# Designing a minibinder for a Xanthobacter DUF3617 family protein

An arginine sits midway along a helix of the target, a DUF3617 family protein from Xanthobacter. Around it, the helix and the following loop offer a mix of charged and hydrophobic residues to a 63-residue helical minibinder. All structures here are models, and every statement about binding is a prediction drawn from them, not a measurement.

Target sequence: MGSVFTSSYASAAVFVFVLLGGPAHAETPEIMMAMCRSKAHEALKVRMPEIDTKYEGQRTDGSHAVNGTAFTPSGERTFQCSFNKAGSKITNFVVNKTTAPAQSQGATPSRDEQACLQAVSTTTNNGDVATLRVETSEANTTVIVGVGPKRAPWKCLASKGVVAEVMSITDEGRL

Starting binder: MTKIEQLLQDLALLTRGMSAAEIRAYAEKMWQDLRDHLVQELGGGNEAIARAPYDRYVERLAQ

Here is the predicted structure of the unmutated complex.
């Protein structure tokens, strides 16, 4: 029974981890979104019904990303949760300064968003375009546009109603 | 899935592995968040009517 161990009772290593419940079970996107919503509720003091979360996938380092939006009377607050590889614990929680809800639901799209939708539609020769995300800075607006039924992502940069760039980001997409 | 269905699923997922007492305590805190939505959707404006199905759901989770 060597202290190198383990293959002396081939099943034993697996058996020990079962006894401890294993280091972590890979959790589902659904529980990670729930945990992130709960974290945002506590951190931002926003009620659970006013919080949306979306699982964005696993990064190359094995961590998981969940993005979210908390809706308050004063506006939207966006946030991100990072999870360990198993998806069992939030390892980082970051609150962002901007993503305006008025650009996504029931509101007239901004001039920059409208220009981006047109530019991407023209560039792709495809009228089936929809805004996936809008990010605004003081200098410009970045619009991620989904094209076609699979919502192939295109990045559009605009300022003051004028489109500066349109590019495909199909291989940059996160799941 | 409706927002209420999602939040009830959240309750179930977030309480996995908890004892019955822990589940009930967590659900009481979550009720404070959900109250307005549940009263509107399940109770027609009546809190007691909305609370009853919520409590039954919580007891199923705690079994």
């Amino acid at each position: 029974m060597g202290s190198v161990f383990t293959s002396s009772y081939a099943s034993a290593a697996v058996f020990v981890f079962v006894l401890l419940g294993g280091p972590a079970h890979a959790e589902t996107p659904e529980i990670m979104m729930a945990m992130c919503r709960s974290k945002a509720h506590e951190a931002l003091k926003v009620r659970m019904p006013e919080i949306d979360t979306k699982y964005e996938g696993q990064r190359t380092d094995g961590s998981h990303a969940v993005n979210g939006t908390a809706f308050t009377p004063s506006g939207e607050r966006t946030f991100q949760c990072s999870f360990n590889k198993a998806g069992s614990k939030i390892t980082n929680f970051v609150v962002n300064k901007t993503t305006a809800p008025a650009q996504s639901q029931g509101a007239t799209p901004s001039r920059d968003e409208q220009a981006c939708l047109q530019a991407v539609s023209t560039t792709t020769n495809n009228g089936d375009v929809a805004t996936l995300r809008v990010e605004t800075s003081e200098a410009n607006t970045t619009v991620i546009v989904g094209v076609g039924p699979k919502r192939a992502p295109w990045k559009c940069l605009a300022s003051k109603g004028v489109v500066a760039e349109v590019m495909s980001i199909t291989d940059e997409g996160r799941l | 899935m409706t927002k209420i269905e999602q939040l009830l699923q959240d309750l179930a997922l977030l309480t996995r592995g908890m004892s019955a007492a822990e589940i009930r305590a967590y659900a009481e805190k979550m009720w404070q968040d959900l109250r307005d939505h549940l009263v509107q959707e399940l109770g027609g404006g009546n809190e007691a009517i909305a609370r009853a199905p919520y409590d039954r759901y919580v007891e199923r989770l705690a079994q």

Each variant is built on and compared with the template, the best design up to that point.

## The charged side of the target helix

What happens with D10N, given that the binder's D10 rests on target A34 and forms a salt bridge with target R37? The mutation is predicted to diminish binding severely, and the variant cannot be placed reliably on the target. Asparagine keeps the size but drops the charge, so the ion pair is probably essential.

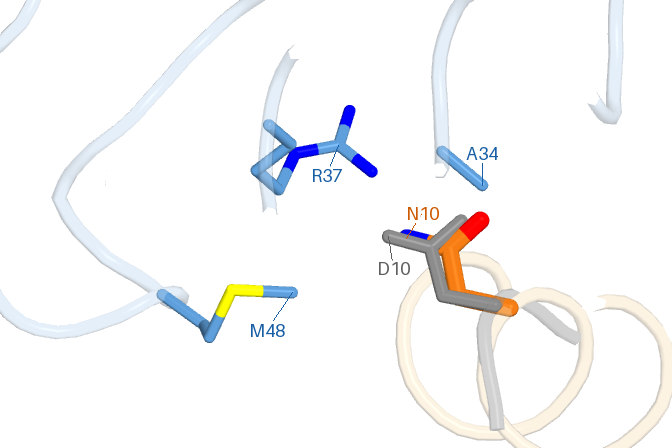
Binder D10N laid onto the earlier pose near target A34, R37 and M48, with the old side chain gray, the new one orange and target residues blue. Throughout, dashed lines are the polar contacts of just the one model drawn; a bond that most other predictions lack is treated as absent in the text.

How does Q9R fare, where the binder's Q9 only grazes target E30? It is expected to reduce affinity. R9 lies against E30 and forms a salt bridge with it, so the new contacts do not explain the loss.

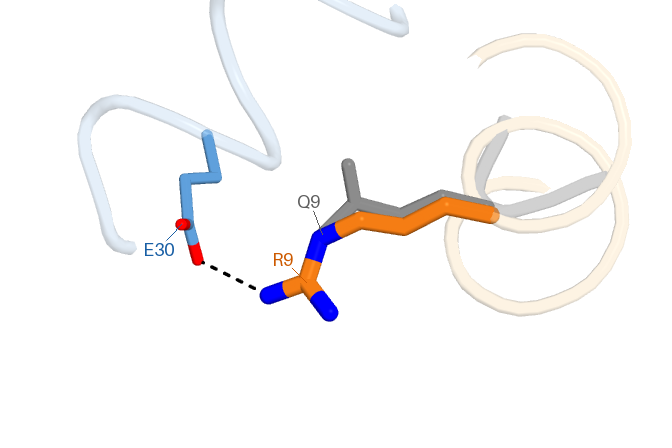
Binder Q9R beside target E30.

## Along the target's proline loop

What comes of H37F+Y54F, when binder H37 leans on target P49 and binder Y54 makes no lasting contact? The pair is computed to be favorable and joins the template. F37 covers target R47 as well as P49, while F54 stays off the interface. A nonpolar ring plausibly suits the proline and the arginine's aliphatic stem, though neither mutation is tested alone.

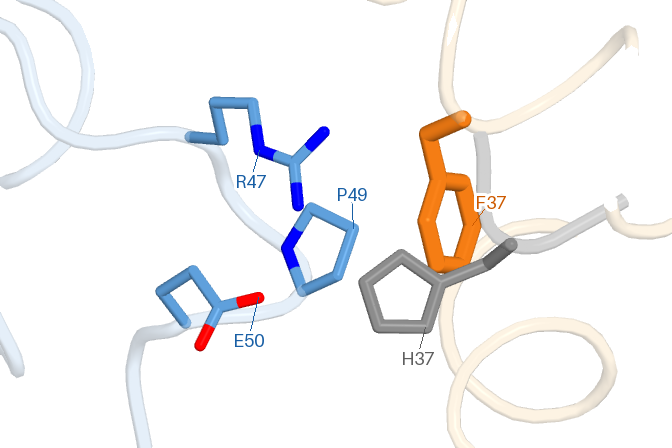
Binder H37F with target R47, P49 and E50.

What does Q6R do, replacing a binder glutamine that lies along target R37 and hydrogen-bonds to it? The modelled interaction gets stronger, and the mutation is carried forward. R6 still lies along R37, but also hydrogen-bonds to the target backbone at P49 and I51 and forms a salt bridge with target D52, which binder K3 gives up. These bonds apparently outweigh the repulsion between neighboring arginines.

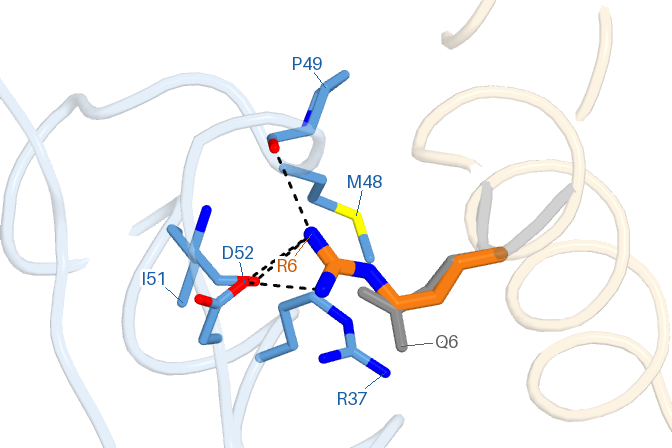
Binder Q6R among target R37, M48, P49, I51 and D52.

And R6Q+L14Y, which reverts that arginine and replaces a binder leucine nestled against target A34, M35 and S38? This variant is predicted to be highly damaging, and it has no dependable binding mode. Glutamine presumably forfeits the bonds of R6, and tyrosine may be too bulky for the leucine's place, but their shares cannot be separated.

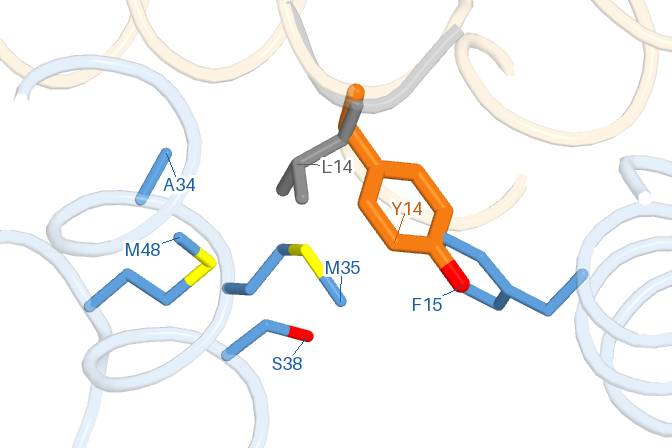
Binder L14Y laid onto the earlier pose near target F15, A34, M35, S38 and M48.

How does R6M compare, putting methionine where the binder's arginine touches target R37, P49, I51 and D52? The modelled interaction gets weaker. M6 keeps the contact with R37 but makes neither the backbone hydrogen bonds nor the salt bridge, suggesting that a long side chain also needs the arginine's charged tip.

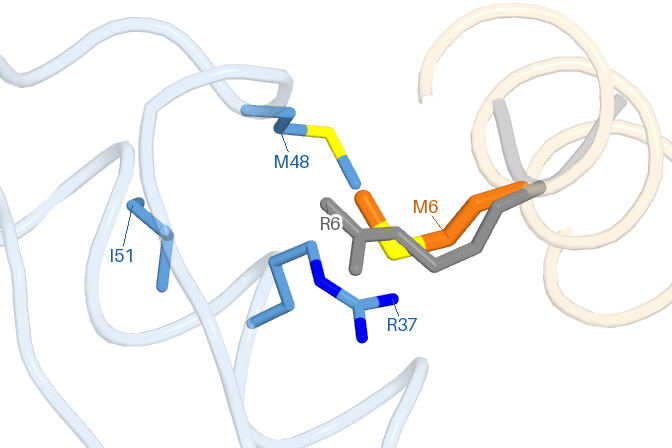
Binder R6M with target R37, M48 and I51.

## The target helix and its leading edge

What follows from L14V, which shortens the binder side chain resting on target A34, M35 and S38? It is computed to be unfavorable. V14 retains A34 and S38 but no longer reaches M35, and a new hydrogen bond from binder Y26 to S38 does not make up the difference. Leucine probably fills the space better, and it also favors helices more than valine does.

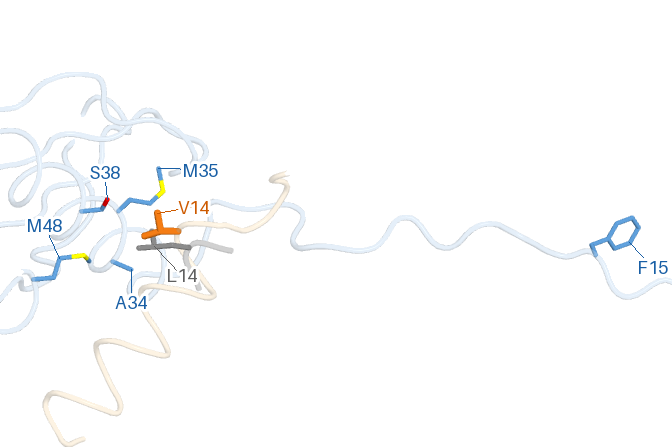
Binder L14V with target F15, A34, M35, S38 and M48.

Does R16K matter, in a binder loop where R16 pairs with target E27 and lies over target I31? It is predicted to be tolerated, without a gain, so the template keeps arginine. K16 only brushes both residues, which suggests these peripheral contacts contribute little.

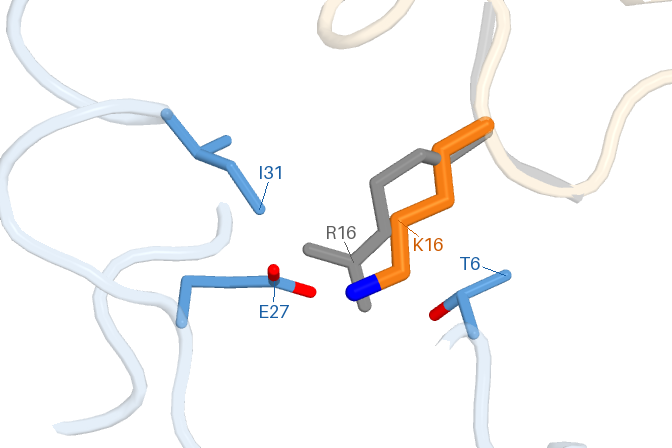
Binder R16K near target T6, E27 and I31.

What about M18V, at a position in the same binder loop with no persistent target contact? Predicted affinity is essentially unchanged, and the mutation is not kept. V18 also stays clear of the target.

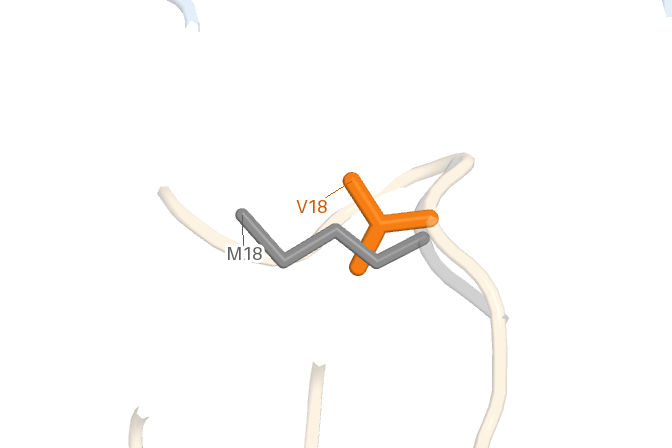
Binder M18V, with no target residue close enough to draw.

How does M18D behave, placing a negative charge at that noncontacting position? Modelled binding again stays about level, and the template retains methionine. D18 finds no partner, although the binder shifts and its K3 leaves target P49. The interface seems indifferent to this side chain.

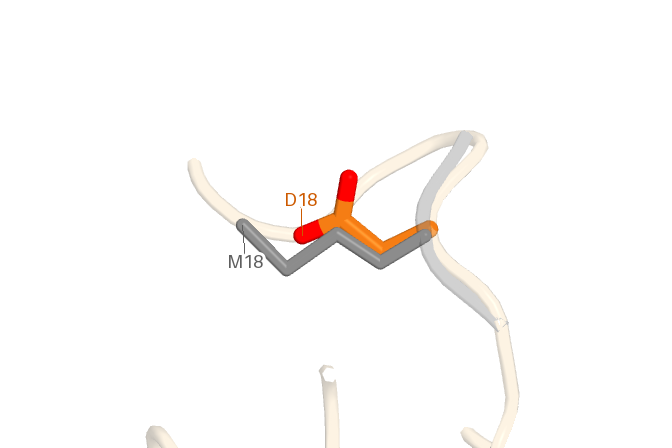
Binder M18D, with no target residue near enough to show.

## Between the target helix and the acidic residues beyond its loop

What is the effect of R6D, which reverses the binder charge lying beside target R37 and bonded to P49, I51 and D52? It is expected to reduce affinity sharply. The binder moves, and D6 barely meets R37, while binder D10 now packs against that arginine. An acid might seem a natural partner for R37, but aspartate cannot donate the backbone hydrogen bonds and probably repels D52.

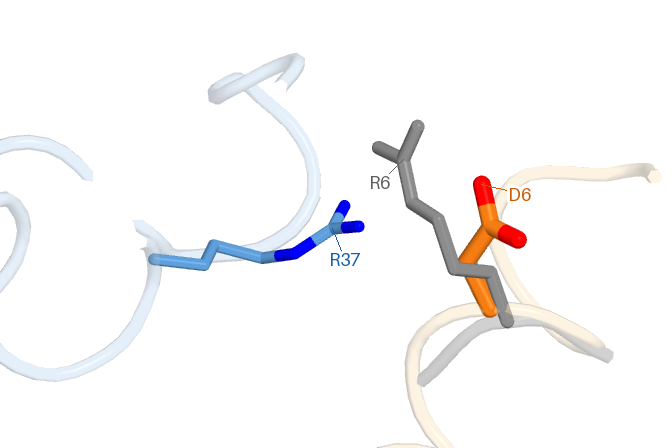
Binder R6D beside target R37.

How does K3E turn out, given that the template's K3 rests on target P49 and pairs with target E50? The mutation is predicted to diminish binding. E3 sits near the like-charged target D52, the binder shifts, and its R6 loses the hydrogen bond to the P49 backbone. This acidic patch likely disfavors another acid.

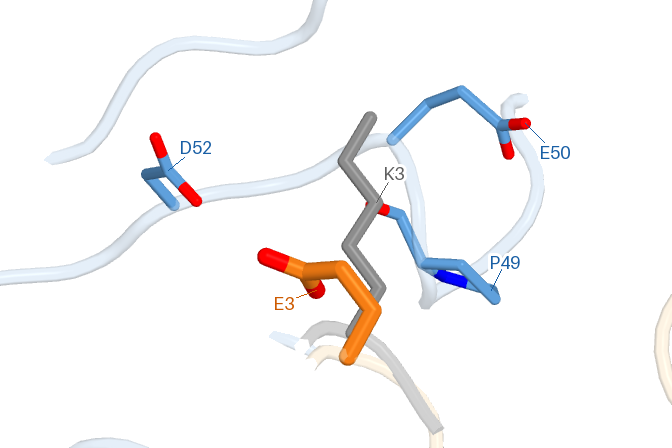
Binder K3E with target P49, E50 and D52.

And K3R+A25L, which changes that same lysine on P49 and E50 along with a binder alanine that has no stable contact? The combination is computed to be neutral and is not adopted. R3 preserves both contacts, though it comes near the positive target R47, and L25 stays off the target. Either basic residue appears to serve at position 3.

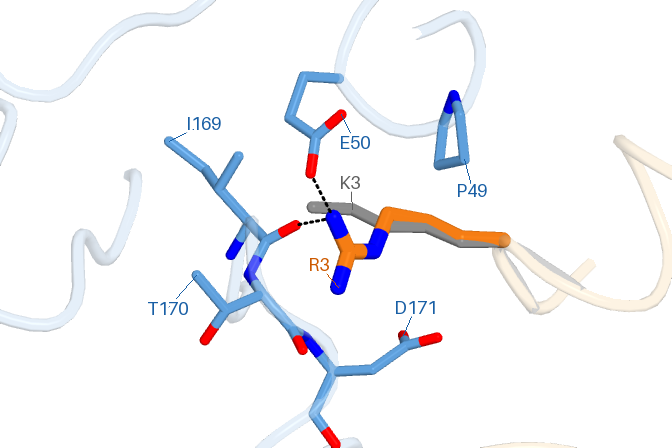
Binder K3R with target P49, E50, I169, T170 and D171.

What does R6Y+D10N bring, replacing both the binder arginine that reaches target D52 and the aspartate that touches target A34, M48 and R37? The modelled interaction gets far weaker, with no trustworthy placement of the binder. D10N alone gave a similar result earlier, so the tyrosine's own effect is unknown.

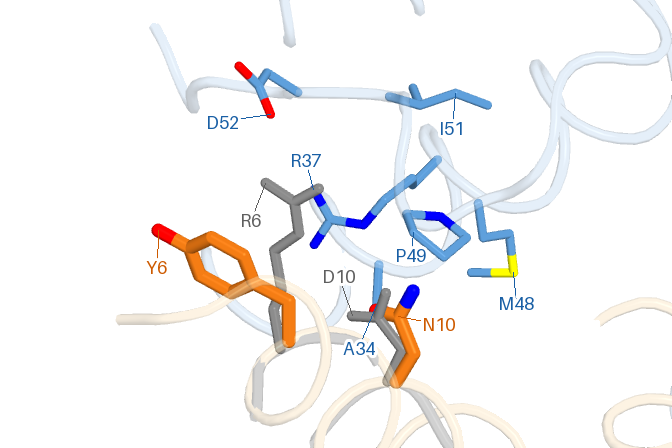
Binder R6Y+D10N laid onto the earlier pose near target A34, R37, M48, P49, I51 and D52.

## Around the target's methionine and proline

How does the interface respond to L7H, where binder L7 presses on target P49? The mutation is computed to be strongly unfavorable, and the model settles on no convincing complex. A rigid, polar ring is probably a poor substitute for leucine against this hydrophobic surface.

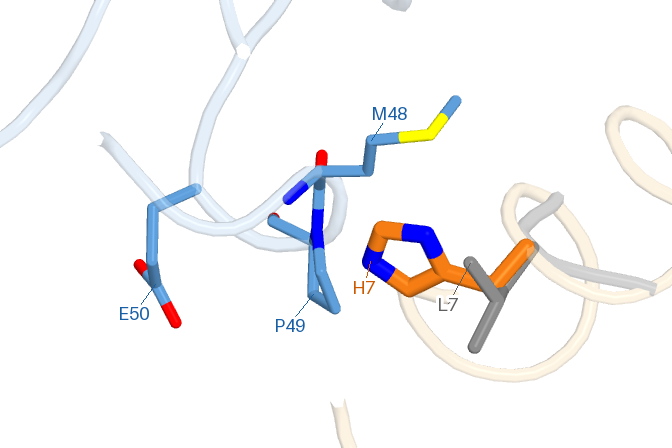
Binder L7H laid onto the earlier pose near target M48, P49 and E50.

What results from M30F+L34Q, when binder M30 has no consistent contact and binder L34 lies on target R47 and P49? The pair is expected to enhance affinity and enters the template. F30 packs against target M48. Q34 does too, and it hydrogen-bonds to the M48 backbone and target H41, while binder D33 gains packing on H41. Covering the methionine and satisfying nearby polar groups may both help, but neither mutation can be credited alone.

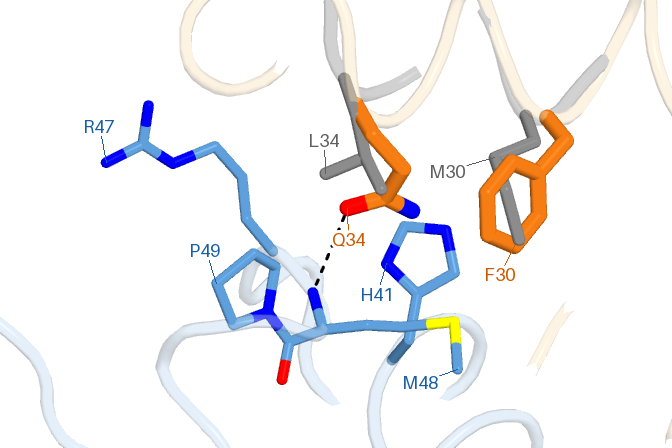
Binder M30F+L34Q with target H41, R47, M48 and P49.

## What this target wants from a binder

The best design carries Q6R+M30F+L34Q+H37F+Y54F. Its interface is modelled with confidence, and it is predicted to bind far better than the starting binder.

Final binder: MTKIERLLQDLALLTRGMSAAEIRAYAEKFWQDQRDFLVQELGGGNEAIARAPFDRYVERLAQ

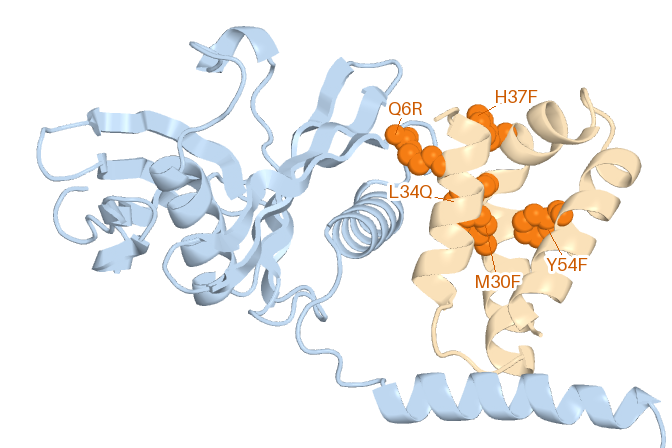
The final complex, with the target pale blue, the binder pale orange and the side chains that differ from the start as orange spheres.

The predictions favor a pair of opposite charges on the binder's first helix: aspartate at position 10 to pair with target R37, and arginine at position 6 to reach target D52 and the backbone of P49 and I51. Beside them, they favor leucine at position 7 against target M48 and P49, leucine at position 14 against target A34, M35 and S38, and lysine or arginine at position 3, near the target's acidic patch.

On the binder's second helix, the models favor phenylalanines at positions 30 and 37 over target M48 and P49, with glutamine at position 34 bonding to target H41 and the loop backbone, though each was tested only with a second mutation. Binder loop positions 16 and 18 tolerate the replacements tried.

The predictions argue against neutralizing binder D10, placing an acid at position 3 or 6, giving up R6 for glutamine or methionine, shortening L14, or putting histidine at position 7. They also disfavor arginine at position 9, where an added salt bridge comes with weaker predicted binding.